Scientist: The target is a methyltransferase from an Acidobacteriota bacterium, possibly just one domain of it: MNEKNGFTTPIRDLKIEAVLSRLHAAADAQEEEAELAARPSNLKNTQWGPDFLKDKMIPIHREQGAFLYLLARSIRAKTIIEFGTSHGLSTIYLAAAIRDNGTGGQVIGTEFVAEKMAHAQRNLEQSGLARFARIREGDARQTLRDLPDGIDMCLMDGFPPYSLEVFRLIAPRLRKGAIVVVDGTETLREPQADFLAYLTDPANGFRYTELSIGDGTGLAVKDA

The starting nanobody, numbered sequentially like the target, is: QVKLQESGGGLVQPGGSLRLSCASSVPVSNLYYMGWYRQAPGKQRELVAGIRNRRRIRYADSVKGRFTISRDDAKNTVFLQMNSLTTEDTAVYYCNAIEIGVDSMTRYWGQGTQVTVSS

Structure prediction before any mutation:
């Protein structure tokens, strides 16, 4: 297993890898802080609401990032949709693939929180990838209503209870053979169970499987 | 509702070992997080060891090298192997889990199991 600070990727770009290393380390530190801060003063169960989740980073793992990059490269993706830009970690992997494909395309991301979007833009600039991504600010259920046709790939990595509604906006714009990647199929299954059921229902035109990488990764191809 | 049941606590001499078990009423593979926390009299509950999914394990500095957390998905159980125990390890040990639901994150705690390290 790779150490946190001994970070290499299939991208093999030192500027990009420096930014990715910092972002992965920040995510690891956030997780540690949350574990250390778990403090019921009594023994009662604790529940968080969706506003708590919207303010927290649940990032992809390093191996998922490498997977996303190589997948986007393998299909020579031109247009990629990302639900859940956050601080731009997965966005950087996808934008690097767009750059290296040389297709003249872009990642279209979305982020509800203006401060997170601003961080994502800065991270893209620091990695030299800003021209390969466009992040739409706001609720993806609104900001993704105007999409190009022929989308090659989408990453579903946002607030899981919104996933099906958001995906219904994206699905009509996917080209035949487009790839759908879903994060959190193991640890975030319940909050997106309706979306996962949608992808597995043969009437909806996808071929779907799950991979044991990261927090569980769903992979689908639009069959028709 | 996730139910967590700890077992394996007891009285042990300094330098001894104990193995704690935490059985879950739901598949542990579907839980976002499981961990062991402990609370000594007069102190706040503190992290001992945590495991997130199958791949991320963290230990408190005070137990590194002596304690091992592990997960058995087939048994829906998380274990804490405690070696080289000292009197400072005396505490009630609590199992903890996080389940992420449709619009909330719920933390569950077990009832606790007493570990007493004394001559």
């Amino acid at each position: 297993m790779n150490e946190k600070n001994g970070f290499t990727t299939p991208i093999r770009d030192l500027k990009i890898e420096a930014v990715l290393s910092r972002l992965h380390a920040a995510a690891d530190a956030q997780e540690e802080e949350a574990e250390l801060a778990a403090r019921p003063s009594n023994l009662k169960n604790t529940q968080w609401g969706p506003d708590f989740l919207k303010d927290k980073m649940i990032p992809i793992h390093r191996e998922q990032g490498a997977f996303l990059y190589l997948l986007a490269r393998s299909i020579r993706a031109k247009t990629i949709i990302e639900f859940g830009t956050s601080h731009g970690l997965s966005t950087i992997y996808l934008a690097a693939a767009i750059r290296d494909n040389g297709t003249g395309g872009q990642v279209i991301g979305t982020e509800f929180v203006a401060e997170k979007m601003a961080h994502a833009q800065r991270n893209l600039e620091q990695s030299g990838l800003a021209r390969f991504a466009r992040i739409r600010e706001g609720d993806a259920r609104q900001t993704l209503r105007d999409l190009p046709d022929g989308i090659d790939m989408c990453l579903m990595d946002g607030f899981p209870p919104y996933s099906l509604e958001v995906f219904r906006l994206i699905a009509p714009r996917l080209r035949k053979g487009a790839i759908v990647v879903v994060d959190g199929t193991e640890t975030l299954r319940e909050p997106q169970a309706d979306f996962l059921a949608y992808l597995t229902d043969p009437a909806n035109g996808f071929r779907y499987t799950e991979l044991s990488i990261g927090d569980g990764t769903g992979l689908a191809v639009k069959d028709a | 509702q996730v139910k967590l049941q700890e077992s394996g606590g007891g009285l042990v001499q300094p330098g001894g070992s104990l193995r704690l078990s935490c059985a879950s009423s739901v598949p542990v593979s579907n839980l976002y997080y499981m961990g062991w926390y402990r609370q000594a009299p007069g102190k706040q509950r503190e992290l001992v060891a945590g495991i997130r999914n199958r791949r991320r394990i963290r230990y408190a500095d005070s137990v590194k090298g002596r304690f091992t957390i592990s997960r058995d998905d087939a048994k829906n159980t998380v274990f804490l192997q405690m070696n080289s125990l000292t009197t400072e390890d005396t505490a009630v040990y609590y199992c903890n889990a996080i389940e992420i639901g449709v619009d909330s994150m719920t933390r569950y705690w077990g009832q606790g199991t007493q570990v007493t390290v004394s001559s």

Colleague: Every structure and binding effect here is computed rather than measured.

Scientist: The first mutant changes binder S to T at position 29, R to F at 58 and E to K at 99. Is predicted binding up, down or flat?

Colleague: Up, so this becomes the template. In CDR2, R58 forms salt bridges with target E32 and E35, whereas F58 packs against target E31 and E32. In CDR3, K99 brushes target E190, which E99 does not steadily reach, and a positive charge plausibly suits that neighbor. T29 in CDR1 makes only light contact. No change can be credited alone.

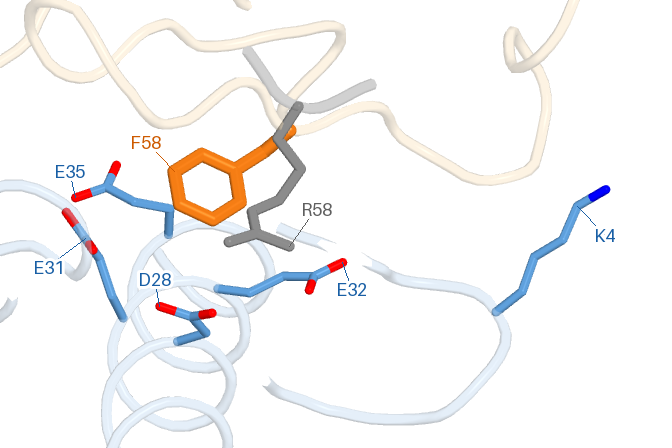
Binder R to F at 58 near target E31, E32 and E35, with the old side chain gray, the new one orange and target residues blue. Each close-up shows one of several predicted models, with close polar atoms joined by dashes; some don't hold up in repeat predictions, and the text doesn't count them.

Scientist: N to D at 30, N to D at 53 and S to E at 104: keep or toss?

Colleague: Toss; predicted binding worsens. N53 in CDR2 hydrogen-bonds to target D215. D53 bonds to target H61 instead and sits close to D215, probably repelling it. E104 in CDR3 loses the serine's packing on target Q47, while position 30 keeps its faint contacts.

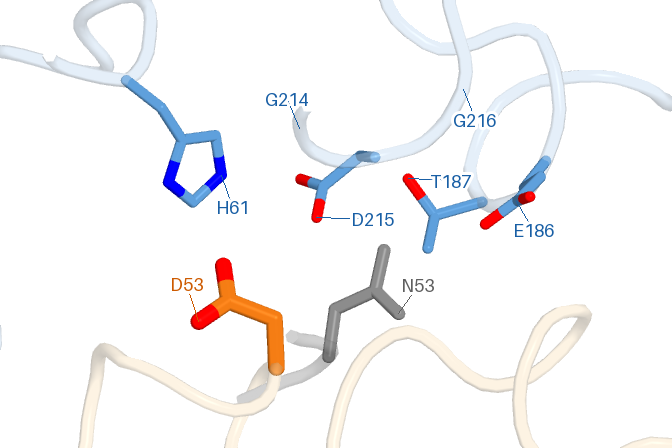
Binder N to D at 53, with target H61, E186, T187 and D215.

Scientist: Do Y to V at 33, R to D at 52 and T to V at 106 make the association less stable?

Colleague: Yes, far less in the prediction, with no reliable placement of the binder. In the template, Y33 in CDR1 hydrogen-bonds to target E35, R52 in CDR2 pairs with target E31 and D215, and T106 in CDR3 rests on target N45. Putting aspartate among those acids is a likely problem.

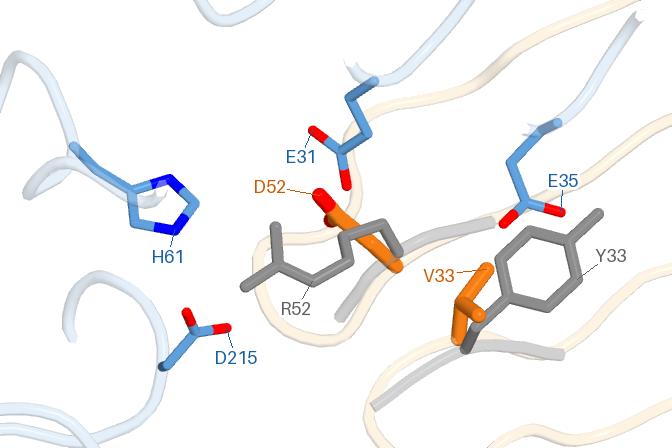
Binder R to D at 52 and Y to V at 33, laid onto the template's pose, with target E31, E35, H61 and D215.

Scientist: Which way does binding go with R to I at 54, M to S at 105 and R to Y at 107?

Colleague: Sharply down, by prediction, and the pose is again uncertain. The template's R54 in CDR2 bridges to target E186 and hydrogen-bonds to the target's G214 backbone. In CDR3, M105 packs on target F52 and R107 pairs with target E35. The replacements give up both charge and hydrophobic reach.

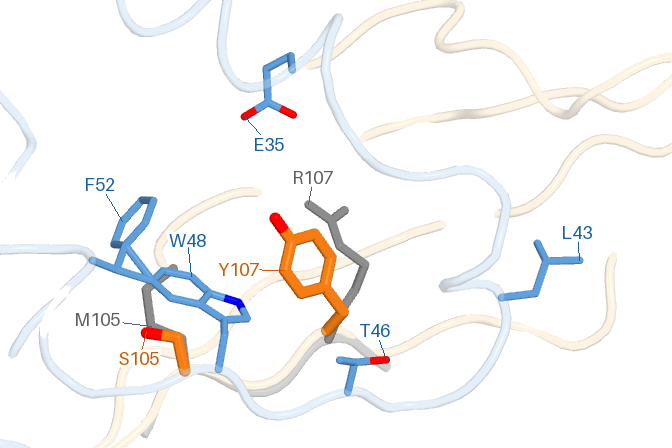
Binder R to Y at 107 and M to S at 105, with target E35, L43, T46, W48 and F52.

Scientist: Keep or toss R to P at 56, I to L at 98 and S to G at 104?

Colleague: Keep; predicted binding improves, and this is the new template. P56 in CDR2 gives up the arginine's salt bridges to target D28 and E31, while L98 and G104 in CDR3 only graze the target. Binder N53 gains a hydrogen bond to target E186, but the contacts don't readily explain the improvement.

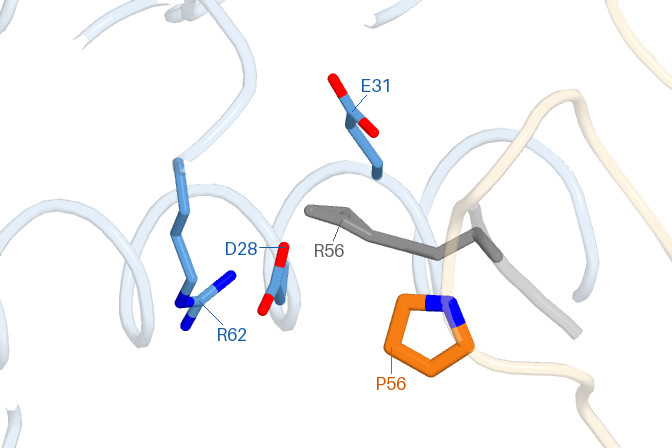
Binder R to P at 56, with target D28, E31 and R62.

Scientist: Is the complex less stable with R to I at 54, R to K at 55 and G to S at 101?

Colleague: Yes, it is predicted to be much less stable. I54 makes no lasting contact. R55 in CDR2 reaches target D28, D215, H61 and the P59 backbone; K55 retains only the D28 bridge and approaches the like-charged target R62. Lysine may lack the hydrogen-bonding spread needed here. Position 101 in CDR3 hardly alters its contacts.

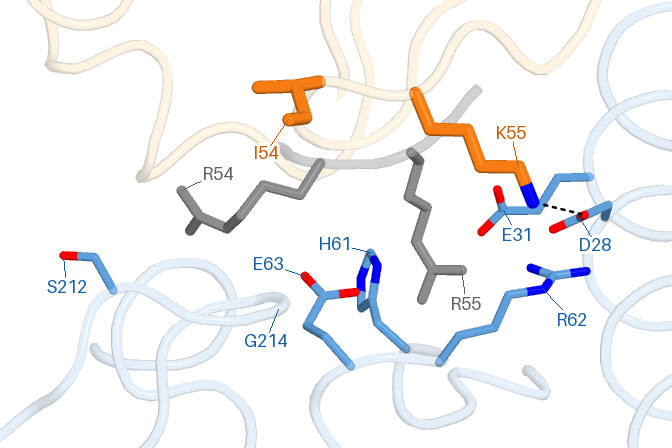
Binder R to K at 55 and R to I at 54, with target D28, H61, R62, S212 and G214.

Scientist: R to L at 54, G to S at 104 and R to I at 107: up, down or flat?

Colleague: Far down in the prediction, with no dependable pose. Leucine cannot supply R54's salt bridge to target E186, and R107's packing on target L43 is also at stake. Every replacement of R54 so far fares badly, though always alongside other changes.

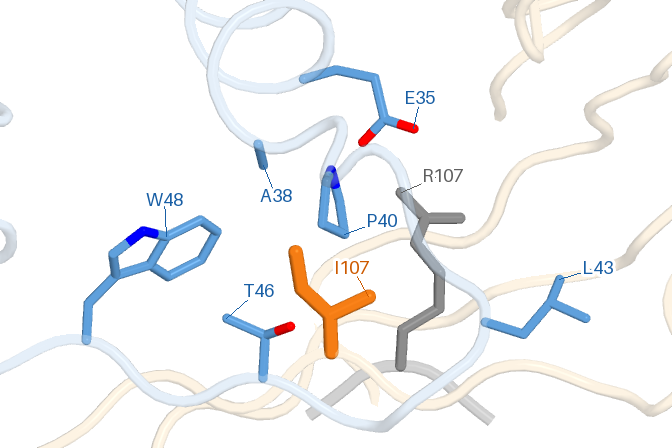
Binder R to I at 107, with target E35, L43, T46 and W48.

Scientist: Are G to W at 50 and G to S at 104 worth keeping?

Colleague: No; modelled binding is much worse. Glycine 50 in CDR2 has no stable contact, and tryptophan packs on target E35 and A38, yet binder N53 and R54 both lose target E186. S104 only skims target Q47 to G49. Since earlier templates carry S104, I suspect the bulky ring disturbs CDR2.

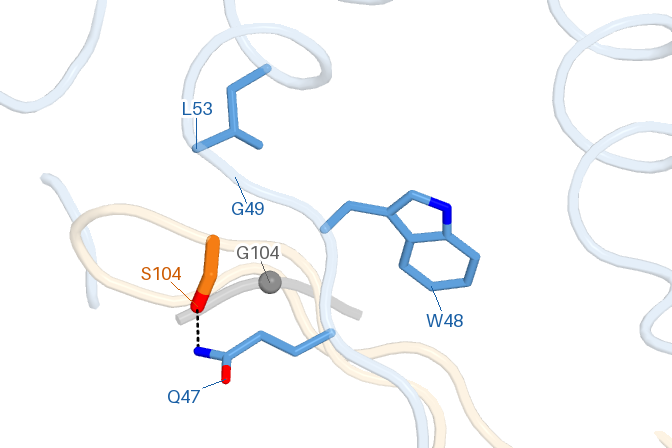
Binder G to S at 104, with target Q47, W48, G49 and L53.

Scientist: Do N to R at 30 and G to A at 104 destabilize the association?

Colleague: No, it is predicted to become more stable, and this mutant becomes the template. N30 in CDR1 barely reaches the target, while R30 packs along target E186 and R189, despite the latter's like charge. A104 settles on target Q47, where glycine only grazes W48. Binder Y32 and Y37 also gain packing, so a snugger fit may be the reason.

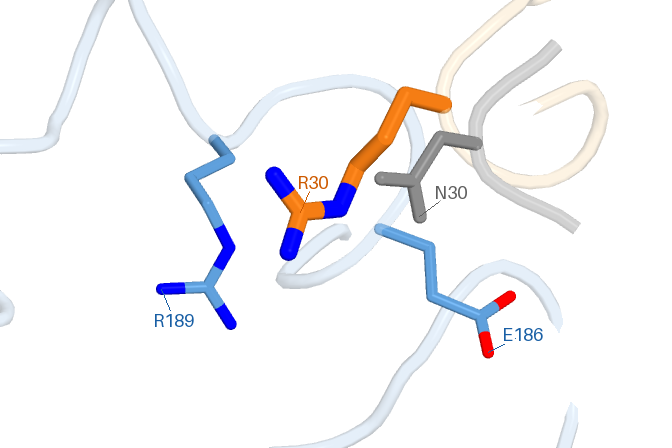
Binder N to R at 30, with target E186 and R189.

Scientist: Up, down or flat for Y to F at 32, F to Y at 58 and L to I at 98?

Colleague: Down, as computed. Y32 in CDR1 hydrogen-bonds to target E31 and packs on E31, K56 and I58; lacking the hydroxyl, F32 keeps only I58. Y58 loses the phenylalanine's hold on target E32 and E35, and I98 loses the leucine's on target W48. Even conservative changes seem to spoil this fit.

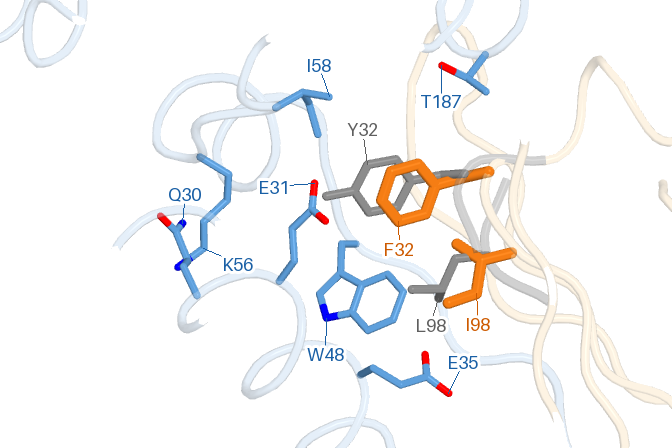
Binder Y to F at 32 and L to I at 98, with target E31, W48, K56 and I58.

Scientist: R to H at 30, P to R at 56 and A to S at 104: keep or toss?

Colleague: Toss; predicted binding falls steeply. H30 retains target E186 but not R189, and S104 loosens from target Q47. R56 regains a salt bridge to target D28, but binder Y32 loses target E31 and K56. The added bridge apparently cannot compensate.

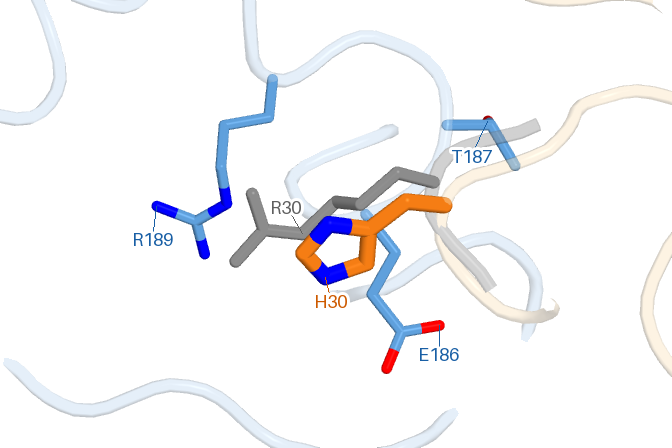
Binder R to H at 30, with target E186, T187 and R189.

Scientist: Do R to N at 30 and K to L at 99 weaken the association?

Colleague: Yes, the predicted complex is less stable. N30 trades packing for faint contact with target E186 and T187, and L99 cannot form the lysine's salt bridge with target E190. Long, basic side chains appear to suit this patch.

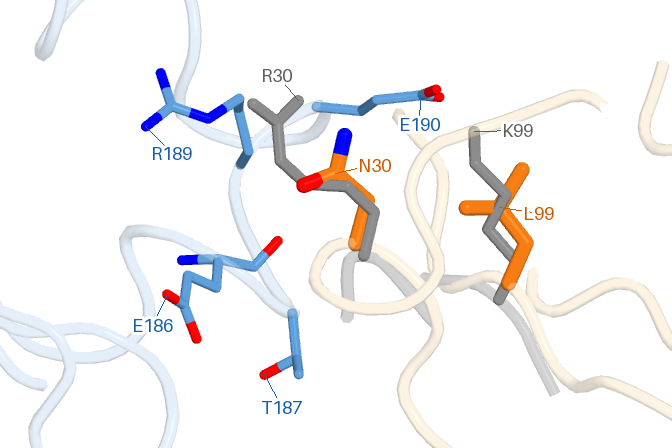
Binder R to N at 30 and K to L at 99, with target E186, T187, R189 and E190.

Scientist: Where does binding go with L to I at 31, Y to R at 32 and L to H at 98?

Colleague: Well down in the prediction, and the binder shifts. R32 only brushes the surface that tyrosine packs against, H98 leaves target W48, and framework Y37 loses target E35 and P40. Position 31 in CDR1 stays marginal. The lost aromatic and hydrophobic packing probably matters.

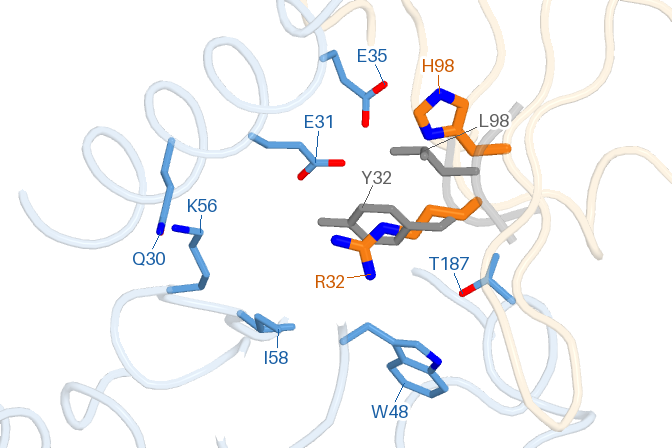
Binder Y to R at 32 and L to H at 98, with target E31, E35, W48, K56 and I58.

Scientist: Keep or toss Y to K at 33, Y to F at 59 and D to R at 103?

Colleague: Toss; predicted binding is far worse. K33 replaces packing on target E35 with a salt bridge, and R103 in CDR3 turns light contact into a backbone hydrogen bond with target W48. But F59 in CDR2 loses its slight contacts, the pose moves, and binder Y32 loses target E31 and K56, perhaps outweighing the gains.

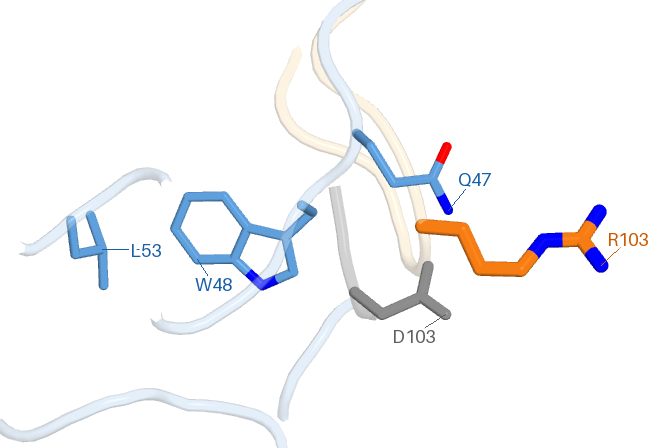
Binder D to R at 103, with target Q47, W48 and L53.

Scientist: Which design comes out best?

Colleague: The template carrying T29, R30, P56, F58, L98, K99 and A104. It is predicted to bind far better than the start, with a confidently modelled interface: QVKLQESGGGLVQPGGSLRLSCASSVPVTRLYYMGWYRQAPGKQRELVAGIRNRRPIFYADSVKGRFTISRDDAKNTVFLQMNSLTTEDTAVYYCNALKIGVDAMTRYWGQGTQVTVSS

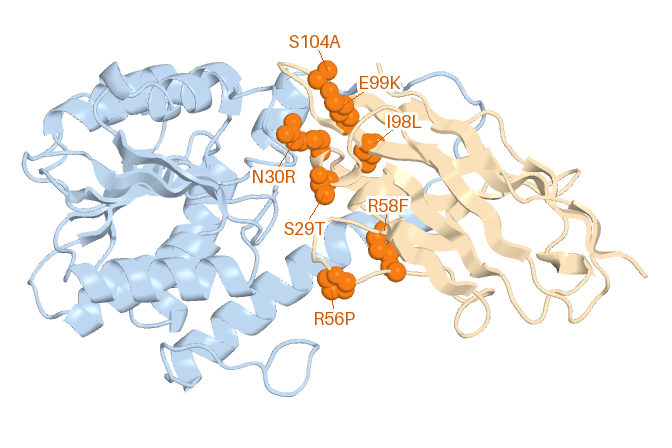
The final complex, with the target pale blue, the binder pale orange and changed side chains as orange spheres.

Scientist: So what does this target want from a binder?

Colleague: With the caveat that changes come in groups, the predictions favor long, basic side chains at binder positions 30, 54, 55 and 99, facing target E186, D215 and E190. Along the target's acidic helix, they favor R52, R107 and aromatic packing from Y32, Y33, Y37 and F58. L98 and M105 supply hydrophobic contact with target W48, while the small A104 fits against target Q47 and P56 rests on target D28.

They argue against acids at binder 52 or 53, hydrophobic replacements for R54 and bulk at 50, and against adding a salt bridge at the expense of existing packing.